A nanobody against a cyclic nucleotide-binding domain-containing protein

The surface this nanobody covers is a set of strands and adjoining loops on its target, a cyclic nucleotide-binding domain-containing protein. Nonpolar side chains lie there among lysines, glutamines and acidic residues. All structures and binding outcomes here come from computation, and none has been measured.

Target sequence: MAGKFVISKGNDGKSYFVLKAGNGEVILQSQGYSSQSACENGIESVRKNSQDDGRFEKKTAKDGRFYFGLNASNGQQIGKSQMYKSESGRNNGISSVARNAPDAKVVEE

Starting nanobody: EVQLVESGGGLVQAGGSLRLSCVASGIIEGYDVMAWYRQPPGNERDWVATIVNGDIDYADSVKGRFTVSRDNAKNTLYLQMNSLEPEDTATYYCWDFRNDIWGQGTLVTVSS

Predicted structure:
Amino acid sequence: MAGKFVISKGNDGKSYFVLKAGNGEVILQSQGYSSQSACENGIESVRKNSQDDGRFEKKTAKDGRFYFGLNASNGQQIGKSQMYKSESGRNNGISSVARNAPDAKVVEE
Amino acid sequence: EVQLVESGGGLVQAGGSLRLSCVASGIIEGYDVMAWYRQPPGNERDWVATIVNGDIDYADSVKGRFTVSRDNAKNTLYLQMNSLEPEDTATYYCWDFRNDIWGQGTLVTVSS
Repeated sequence: MAGKFVISKGNDGKSYFVLKAGNGEVILQSQGYSSQSACENGIESVRKNSQDDGRFEKKTAKDGRFYFGLNASNGQQIGKSQMYKSESGRNNGISSVARNAPDAKVVEE
Repeated sequence: EVQLVESGGGLVQAGGSLRLSCVASGIIEGYDVMAWYRQPPGNERDWVATIVNGDIDYADSVKGRFTVSRDNAKNTLYLQMNSLEPEDTATYYCWDFRNDIWGQGTLVTVSS
């Protein structure tokens, strides 16, 4: 089952997206965008950049938990993962984003 | 800082129902990306359900039995659990994805 991007408007008036894996679990979240069209451009950037392993930045939080960012070619972060308790969980999350993002359809909420 | 507090857990016989609540102690900035997870005794934390505004998804093991809803005026996320099975025994957590805030959990025990 293919994953999906879900666009929603936050209580701050900005547009956000998340990427859900095929099972429905959220695996990547966006920053806030000033418009829906900017948010949609961010989604297209995720589709493209998730296919380049070098765009994923593995990170360790101050409390020792693991996460990752996904960066555009200009170095800006375009997505951030959940926190994982292990490196293997984080690495599986990276693979999940790469697998789900290219063909995920967009749902507006 | 936002805090999440789960409640409504308890002991229930198989086939029974419980409704869990997750109350946020403040305004969650950004958008409403919330989830329920559960941790069975001695096991890893498993994903249960995710809500992004009106877009709700469930793990296969709970589809048709569990329902997520939200009361935004009360900053409360609900998990209605029906047709409970012993395999649903776990500590249930709500989670604010964007801020990475977890509640302390509420224990659900389903006896056979």

Residues are numbered sequentially along each chain, not by an antibody convention. At the start, the binder's CDR1 lies against target N11, Y16 and V18. In CDR2, V52 rests on target V6 and V18, while D55 and D57 form salt bridges with target K4 and K20. Framework residues Y37 and W47 meet the target loop from N23 to E25, and CDR3 reaches from target Y16, V26 and Q29 across to R65, Q82 and M83. Every mutation is in the binder, and each variant is built on the current lead and compared with it. The starting nanobody is the first lead.

1. Of the current lead and the F97Y, R98Y variant, the better predicted binder is the lead, by a wide margin. In the lead's CDR3, F97 packs against target V26, L28, Q29 and Q82, and R98 lies on target Y16. The variant cannot be placed reliably on the target, so there are no new contacts to explain the loss or to assign it to either tyrosine.

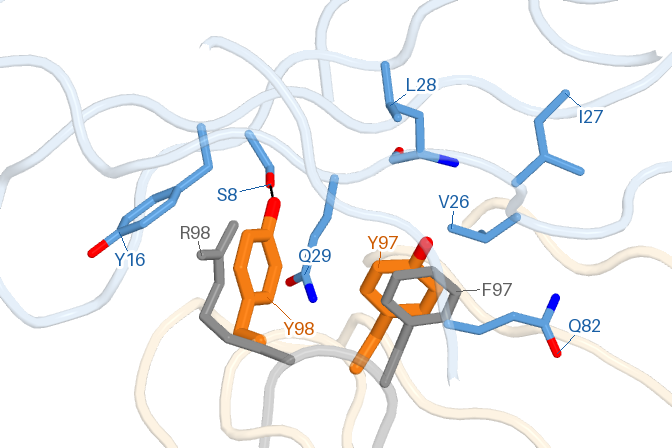
F97Y and R98Y near target Y16, V26, Q29 and Q82, with old side chains in gray, new ones in orange and target residues in blue. Here and below, any dashes link polar atoms that lie close in one sampled model; some don't hold up in repeat predictions, and the text doesn't count them.

2. For T50L with F97K, the prediction is that binding is sharply down. T50 in CDR2 ordinarily rests against target K20, and the model finds no dependable arrangement for the variant. A charged, flexible lysine is plausibly a poor substitute for a ring lying on target V26 and L28, although the leucine may share the blame.

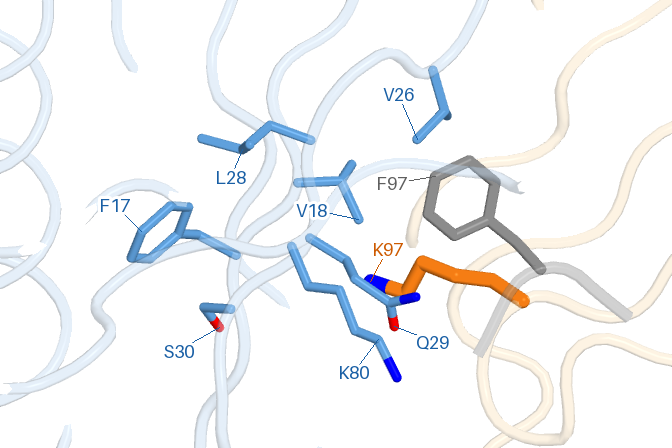
F97K, laid onto the lead's pose, near target V18, V26, L28 and Q29.

3. The I28F, F97D variant is modelled as a severely compromised binder. I28 in CDR1 hydrogen-bonds to target N11 through its backbone in the lead, but the variant has no trustworthy bound structure. Aspartate at 97 would bring a charge that is costly to desolvate into a partly nonpolar site. That is a possible cause, inseparable here from I28F.

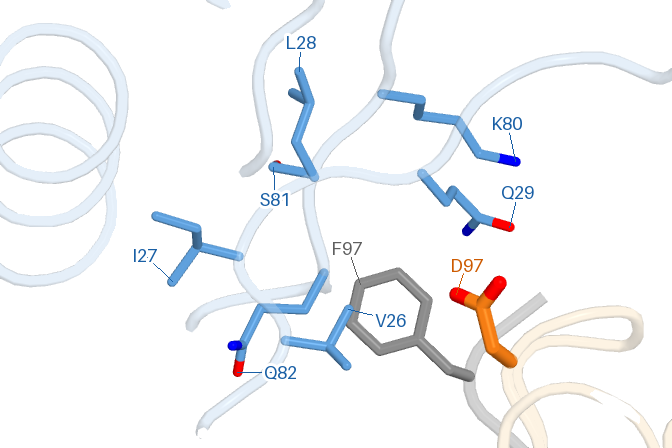
F97D, laid onto the lead's pose, near target V26, L28, Q29 and Q82.

4. With Y31N and N53S, the binder is expected to bind more tightly. In CDR1, Y31 packs on target Y16 and V18; N31 gives up V18, keeps Y16 and gains a hydrogen bond to target S8. In CDR2, N53 only grazes target S8, K9 and E109, whereas S53 settles against E109. Smaller polar side chains may fit this edge of the site better, though their contributions cannot be separated. Both mutations pass into the current lead.

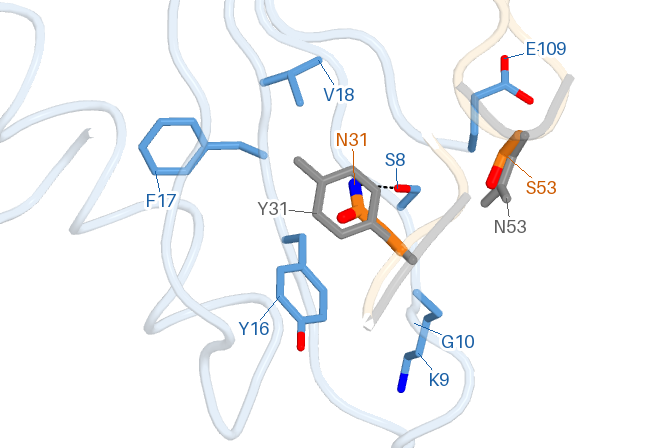
Y31N and N53S near target S8, K9, Y16, V18 and E109.

5. V33I weakens predicted binding. In the lead, this CDR1 valine only brushes target V18 and V26. Isoleucine packs on V18, but the backbone hydrogen bond between binder G30 and target N11 disappears. The extra methylene may buy a local contact at the cost of displacing the loop, and the lead keeps its valine.

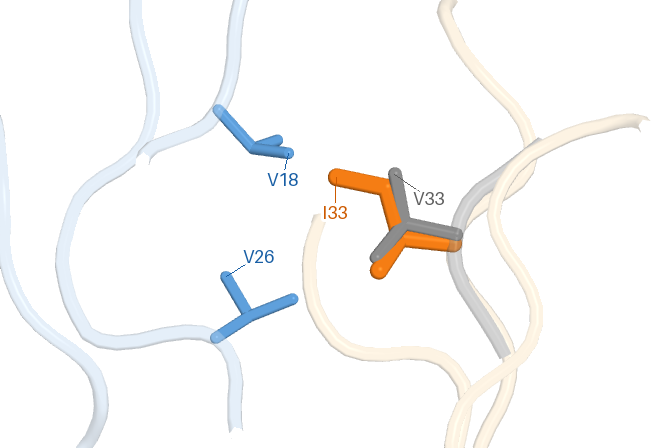
V33I beside target V18 and V26.

6. Introduce S53G, F97Y and D100Y, and the model gives an improvement in binding. G53 lets go of target E109. Y97 retains the packing on target V26 and Q82, with a backbone hydrogen bond to target Q29. The largest change is at CDR3 position 100, where aspartate forms a salt bridge with target R65 and touches target M83. Tyrosine instead packs on target K80, Q82 and M83, hydrogen-bonds to the backbone of target S81, and reaches R65 through its own backbone.

This broader contact may outweigh the lost ion pair, but no single mutation can be credited. Elsewhere, binder V33 gains packing on target V18, while T50, W95 and R98 lose contacts with target K20, Q82 and Q29 respectively. All three mutations are carried forward, including F97Y, which evidently need not disrupt the modelled complex.

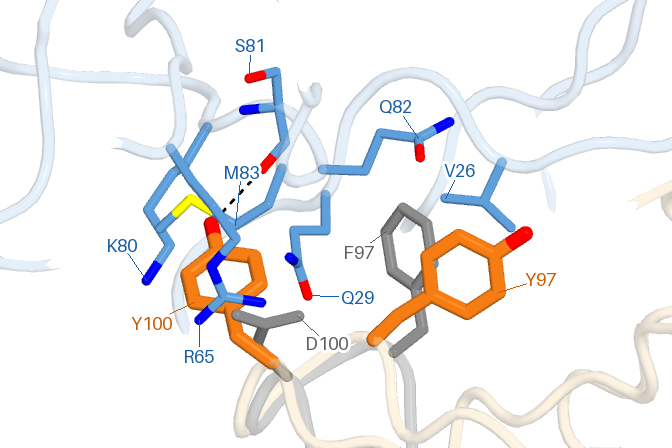
F97Y and D100Y near target V26, Q29, R65, K80, S81, Q82 and M83.

7. Between the current lead and the E29Y, N31P, Y97H variant, the lead is predicted to bind better. Position 29 in CDR1 skims target N11 with either side chain. Proline loses both the hydrogen bond that N31 makes to target S8 and its packing on target Y16. The smaller H97 ring keeps target V26 and the backbone bond to Q29, but no longer packs on Q82. Either loss could account for the decline.

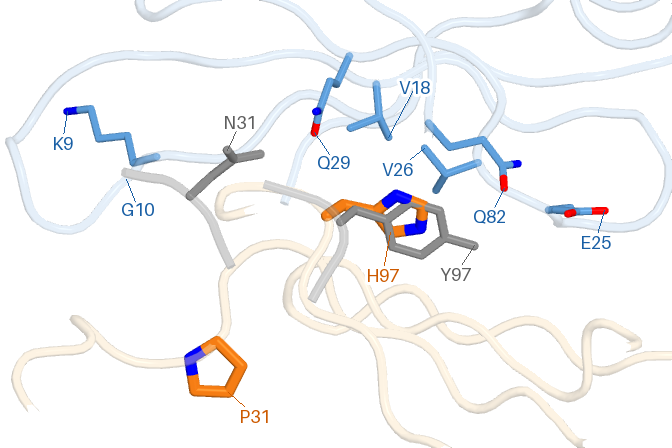
Y97H and N31P near target K9, G10, V18, V26, Q29 and Q82.

8. The computed call for D32N is that binding is essentially flat. Neither aspartate nor asparagine at this CDR1 position holds a persistent contact with the target, and binder V33 slips off target V18 without evident cost. The charge seems to matter little in this setting, and the lead retains D32.

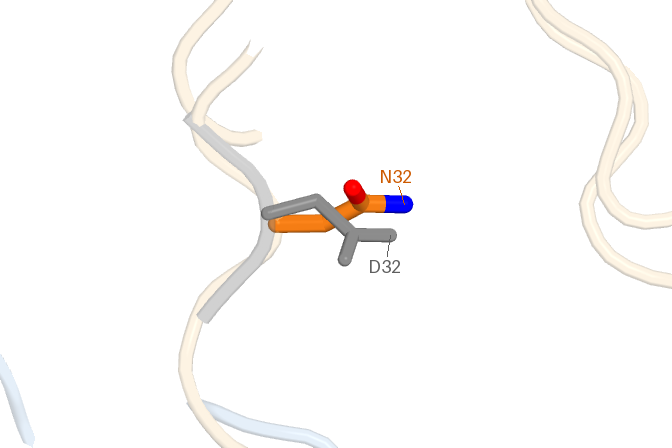
D32N, with no target residue close enough to be drawn.

9. Variant Y100R behaves in the model as a greatly compromised binder. Arginine preserves the packing on target K80 and M83 and the hydrogen bond to the S81 backbone, but loses target Q82 and the bond to R65. It also brings a positive charge close to target K80. Repulsion probably adds to the lost contacts, since a neutral ring can lie along a lysine without that penalty.

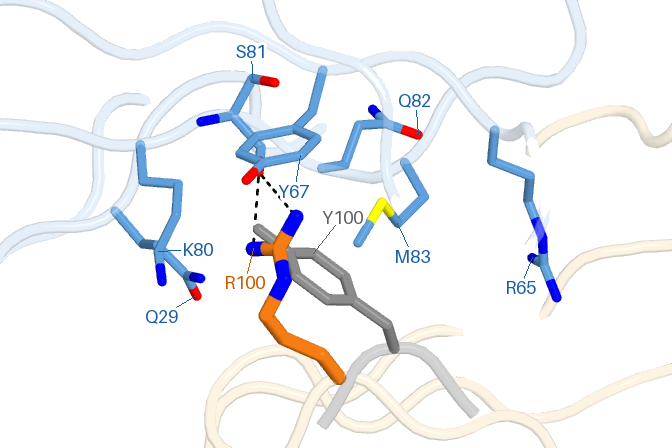
Y100R among target R65, K80, S81, Q82 and M83.

10. With V52I and Y97D, the binder is expected to bind far less tightly. In the lead, V52 sits against target V6, V18 and K20, and Y97 against target V26 and Q82. The variant's position on the target is too uncertain for its contacts to be read. This second setback involving aspartate at 97 suggests a need for a ring there, though again another mutation accompanies it.

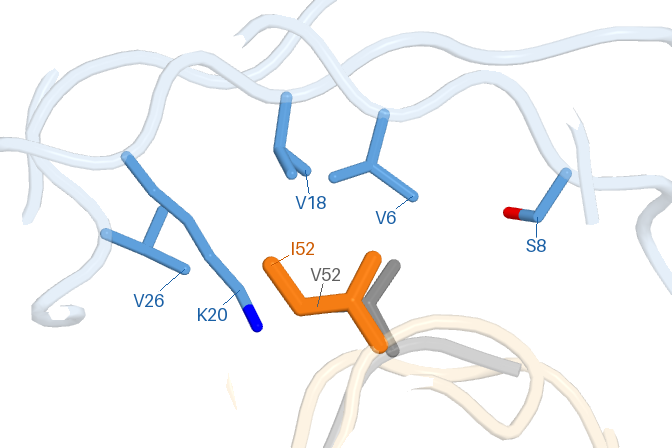
V52I, laid onto the lead's pose, near target V6, V18 and K20.

11. V33A with W95Y improves predicted binding. Both side chains shrink and touch the target less: A33 only just reaches target V18, and Y95 in CDR3 skims target Q82 and M83, where tryptophan packs on M83. Binder T50 regains target K20, while Y97 loses its packing on Q82. The contacts offer no clear explanation, although relief of crowding would agree with the result for V33I. Both mutations join the current lead.

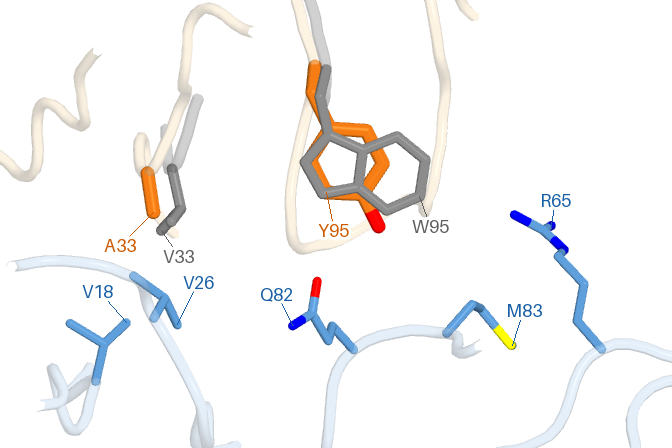
V33A and W95Y near target V18, V26, Q82 and M83.

12. Introduce D57Y, and what follows is a steep predicted decline in binding. In the lead, D57 pairs with target K4 and K20 and packs on target G24; with tyrosine, no convincing complex emerges. Since this is the only mutation, the loss belongs to position 57. A compact carboxylate probably suits the lysine pair in a way that a bulky, neutral ring cannot.

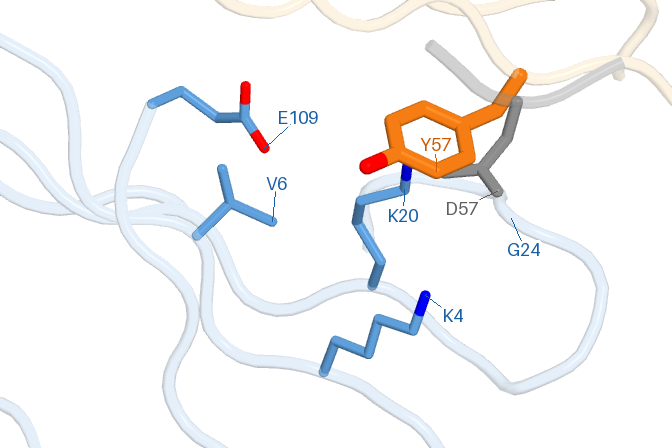
D57Y near target K4, K20 and G24.

13. Of the current lead and the N31F, Y95W, R98F variant, the lead is by far the better predicted binder. F31 extends the packing of N31 from target Y16 to S8 and V18, and W95 scarcely meets target M83. F98 stays on Y16 but lacks the hydrogen bonds that R98 makes to target Q29 and the S30 backbone. Binder Y100 also loses target Q82. The added nonpolar contact apparently fails to compensate, though any of the three mutations could be responsible.

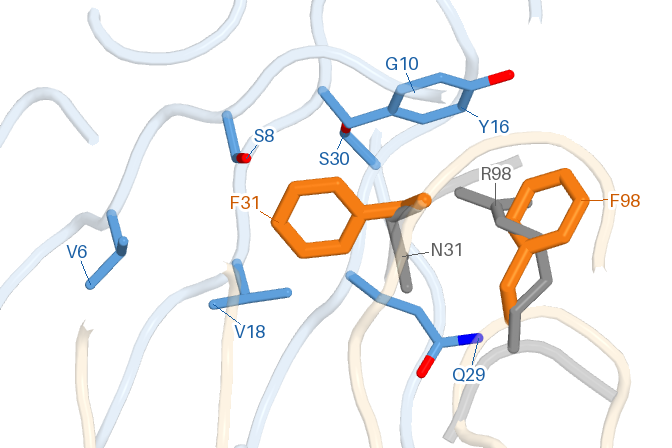
N31F and R98F near target S8, Y16, V18, Q29 and S30.

14. For R98Y, the model's call is that binding is up. Tyrosine keeps the packing on target Y16 and the backbone hydrogen bond to target Q29. It gives up the bond to target S30 but adds packing and a backbone hydrogen bond at target K80. Elsewhere, binder I27 gains target N11, and binder E44 loses a salt bridge with target K85. A neutral, polar ring seems well suited to spanning Y16 and K80, and the mutation enters the current lead. The binder now carries both tyrosines of the first variant, so their effect appears to depend on the surrounding sequence.

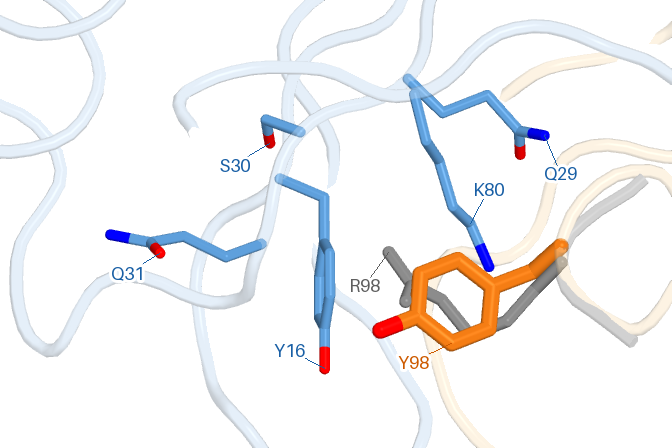
R98Y near target Y16, Q29, S30 and K80.

15. The V52I, Y98F variant is modelled as a much poorer binder. Where V52 packs on target V6, V18 and K20, isoleucine makes only glancing contacts. F98 lies on target Y16 and V18, losing K80 and the backbone bond to Q29. CDR1 also loosens at target N11, Y16 and Q29, and binder R45 approaches the like charge of target R65. The whole binder seems to shift, whether from added bulk at 52, the missing hydroxyl at 98, or both.

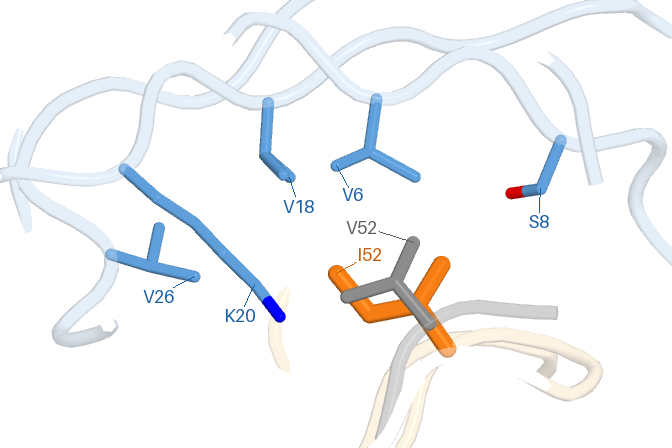
V52I near target V6, S8, V18, K20 and V26.

16. With G30E and Y100F, the binder is expected to bind much less tightly. E30 packs on target Y16, which glycine only grazes. F100 retains target K80, Q82 and M83 and adds Y67, but loses the hydrogen bond to the S81 backbone. Binder Y37 gains a bond to target Q82, while I27, G54 and Y98 lose contacts with target N11, E109 and Q29 respectively. The hydroxyl may help to position CDR3, but replacing a flexible glycine in CDR1 could be just as damaging.

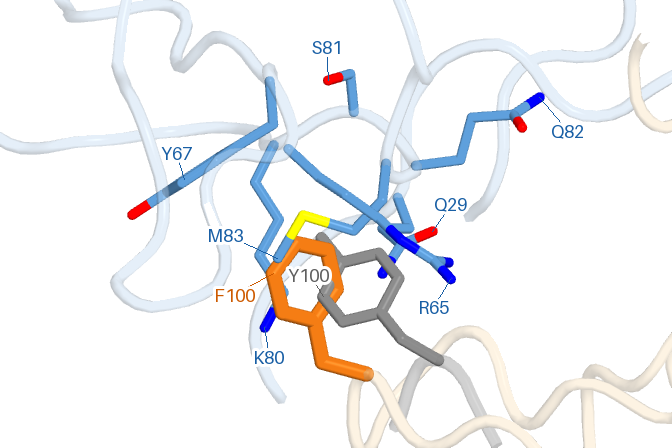
Y100F among target Y67, K80, S81, Q82 and M83.

17. Together, N31I, Y97F and Y98L greatly weaken predicted binding. I31 loses the packing on target Y16 and the hydrogen bond to target Q29 that N31 has in this lead. F97 still rests on target V26 but bonds to neither its backbone nor Q29, and L98 keeps only target Y16. Binder I27 and I28 also part from target N11. Each mutation removes a polar group, which suggests that nonpolar packing is not enough across this region.

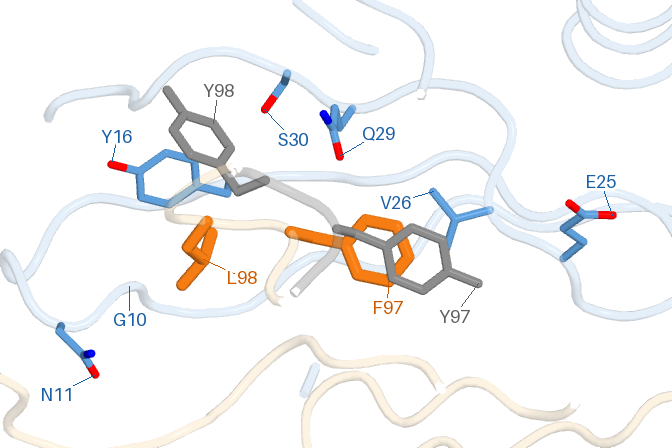
Y98L and Y97F near target Y16, V26, Q29 and S30.

The best design overall is variant 14, which carries Y31N, V33A, N53G, W95Y, F97Y, R98Y and D100Y. It is predicted to bind far better than the starting nanobody, and its interface is modelled with confidence.

Final nanobody: EVQLVESGGGLVQAGGSLRLSCVASGIIEGNDAMAWYRQPPGNERDWVATIVGGDIDYADSVKGRFTVSRDNAKNTLYLQMNSLEPEDTATYYCYDYYNYIWGQGTLVTVSS

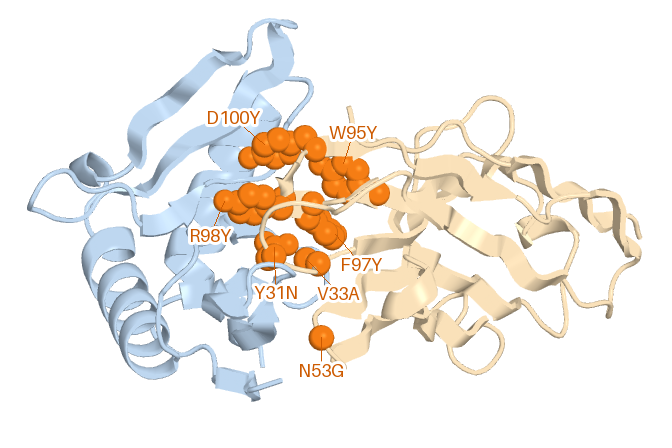
The final complex, with the target in pale blue, the binder in pale orange and the side chains that differ from the start as orange spheres.

The predictions favor a binder that meets target K4 and K20 with aspartates at 55 and 57, although only 57 is tested, and that places a compact valine at 52 against target V6 and V18. In CDR3 they favor neutral rings able to form hydrogen bonds: Y97 on target V26, Y98 between target Y16 and K80, and Y100 along target K80 to M83. In CDR1, a small polar residue at 31 suits target Y16 and Q29, while I27 and the I28 backbone hold target N11. Framework Y37 and W47, never varied, cover the target loop around E25.

Single mutations argue against tyrosine in place of D57, a positive charge at 100 and added bulk at 33. Combined mutations argue, less directly, for smaller residues at 33 and 95, and against charge at 97, isoleucine at 52 and purely nonpolar replacements at 31, 98 and 100. On this surface, the predictions favor packing that comes with well-placed polar groups over extra hydrophobic contact alone.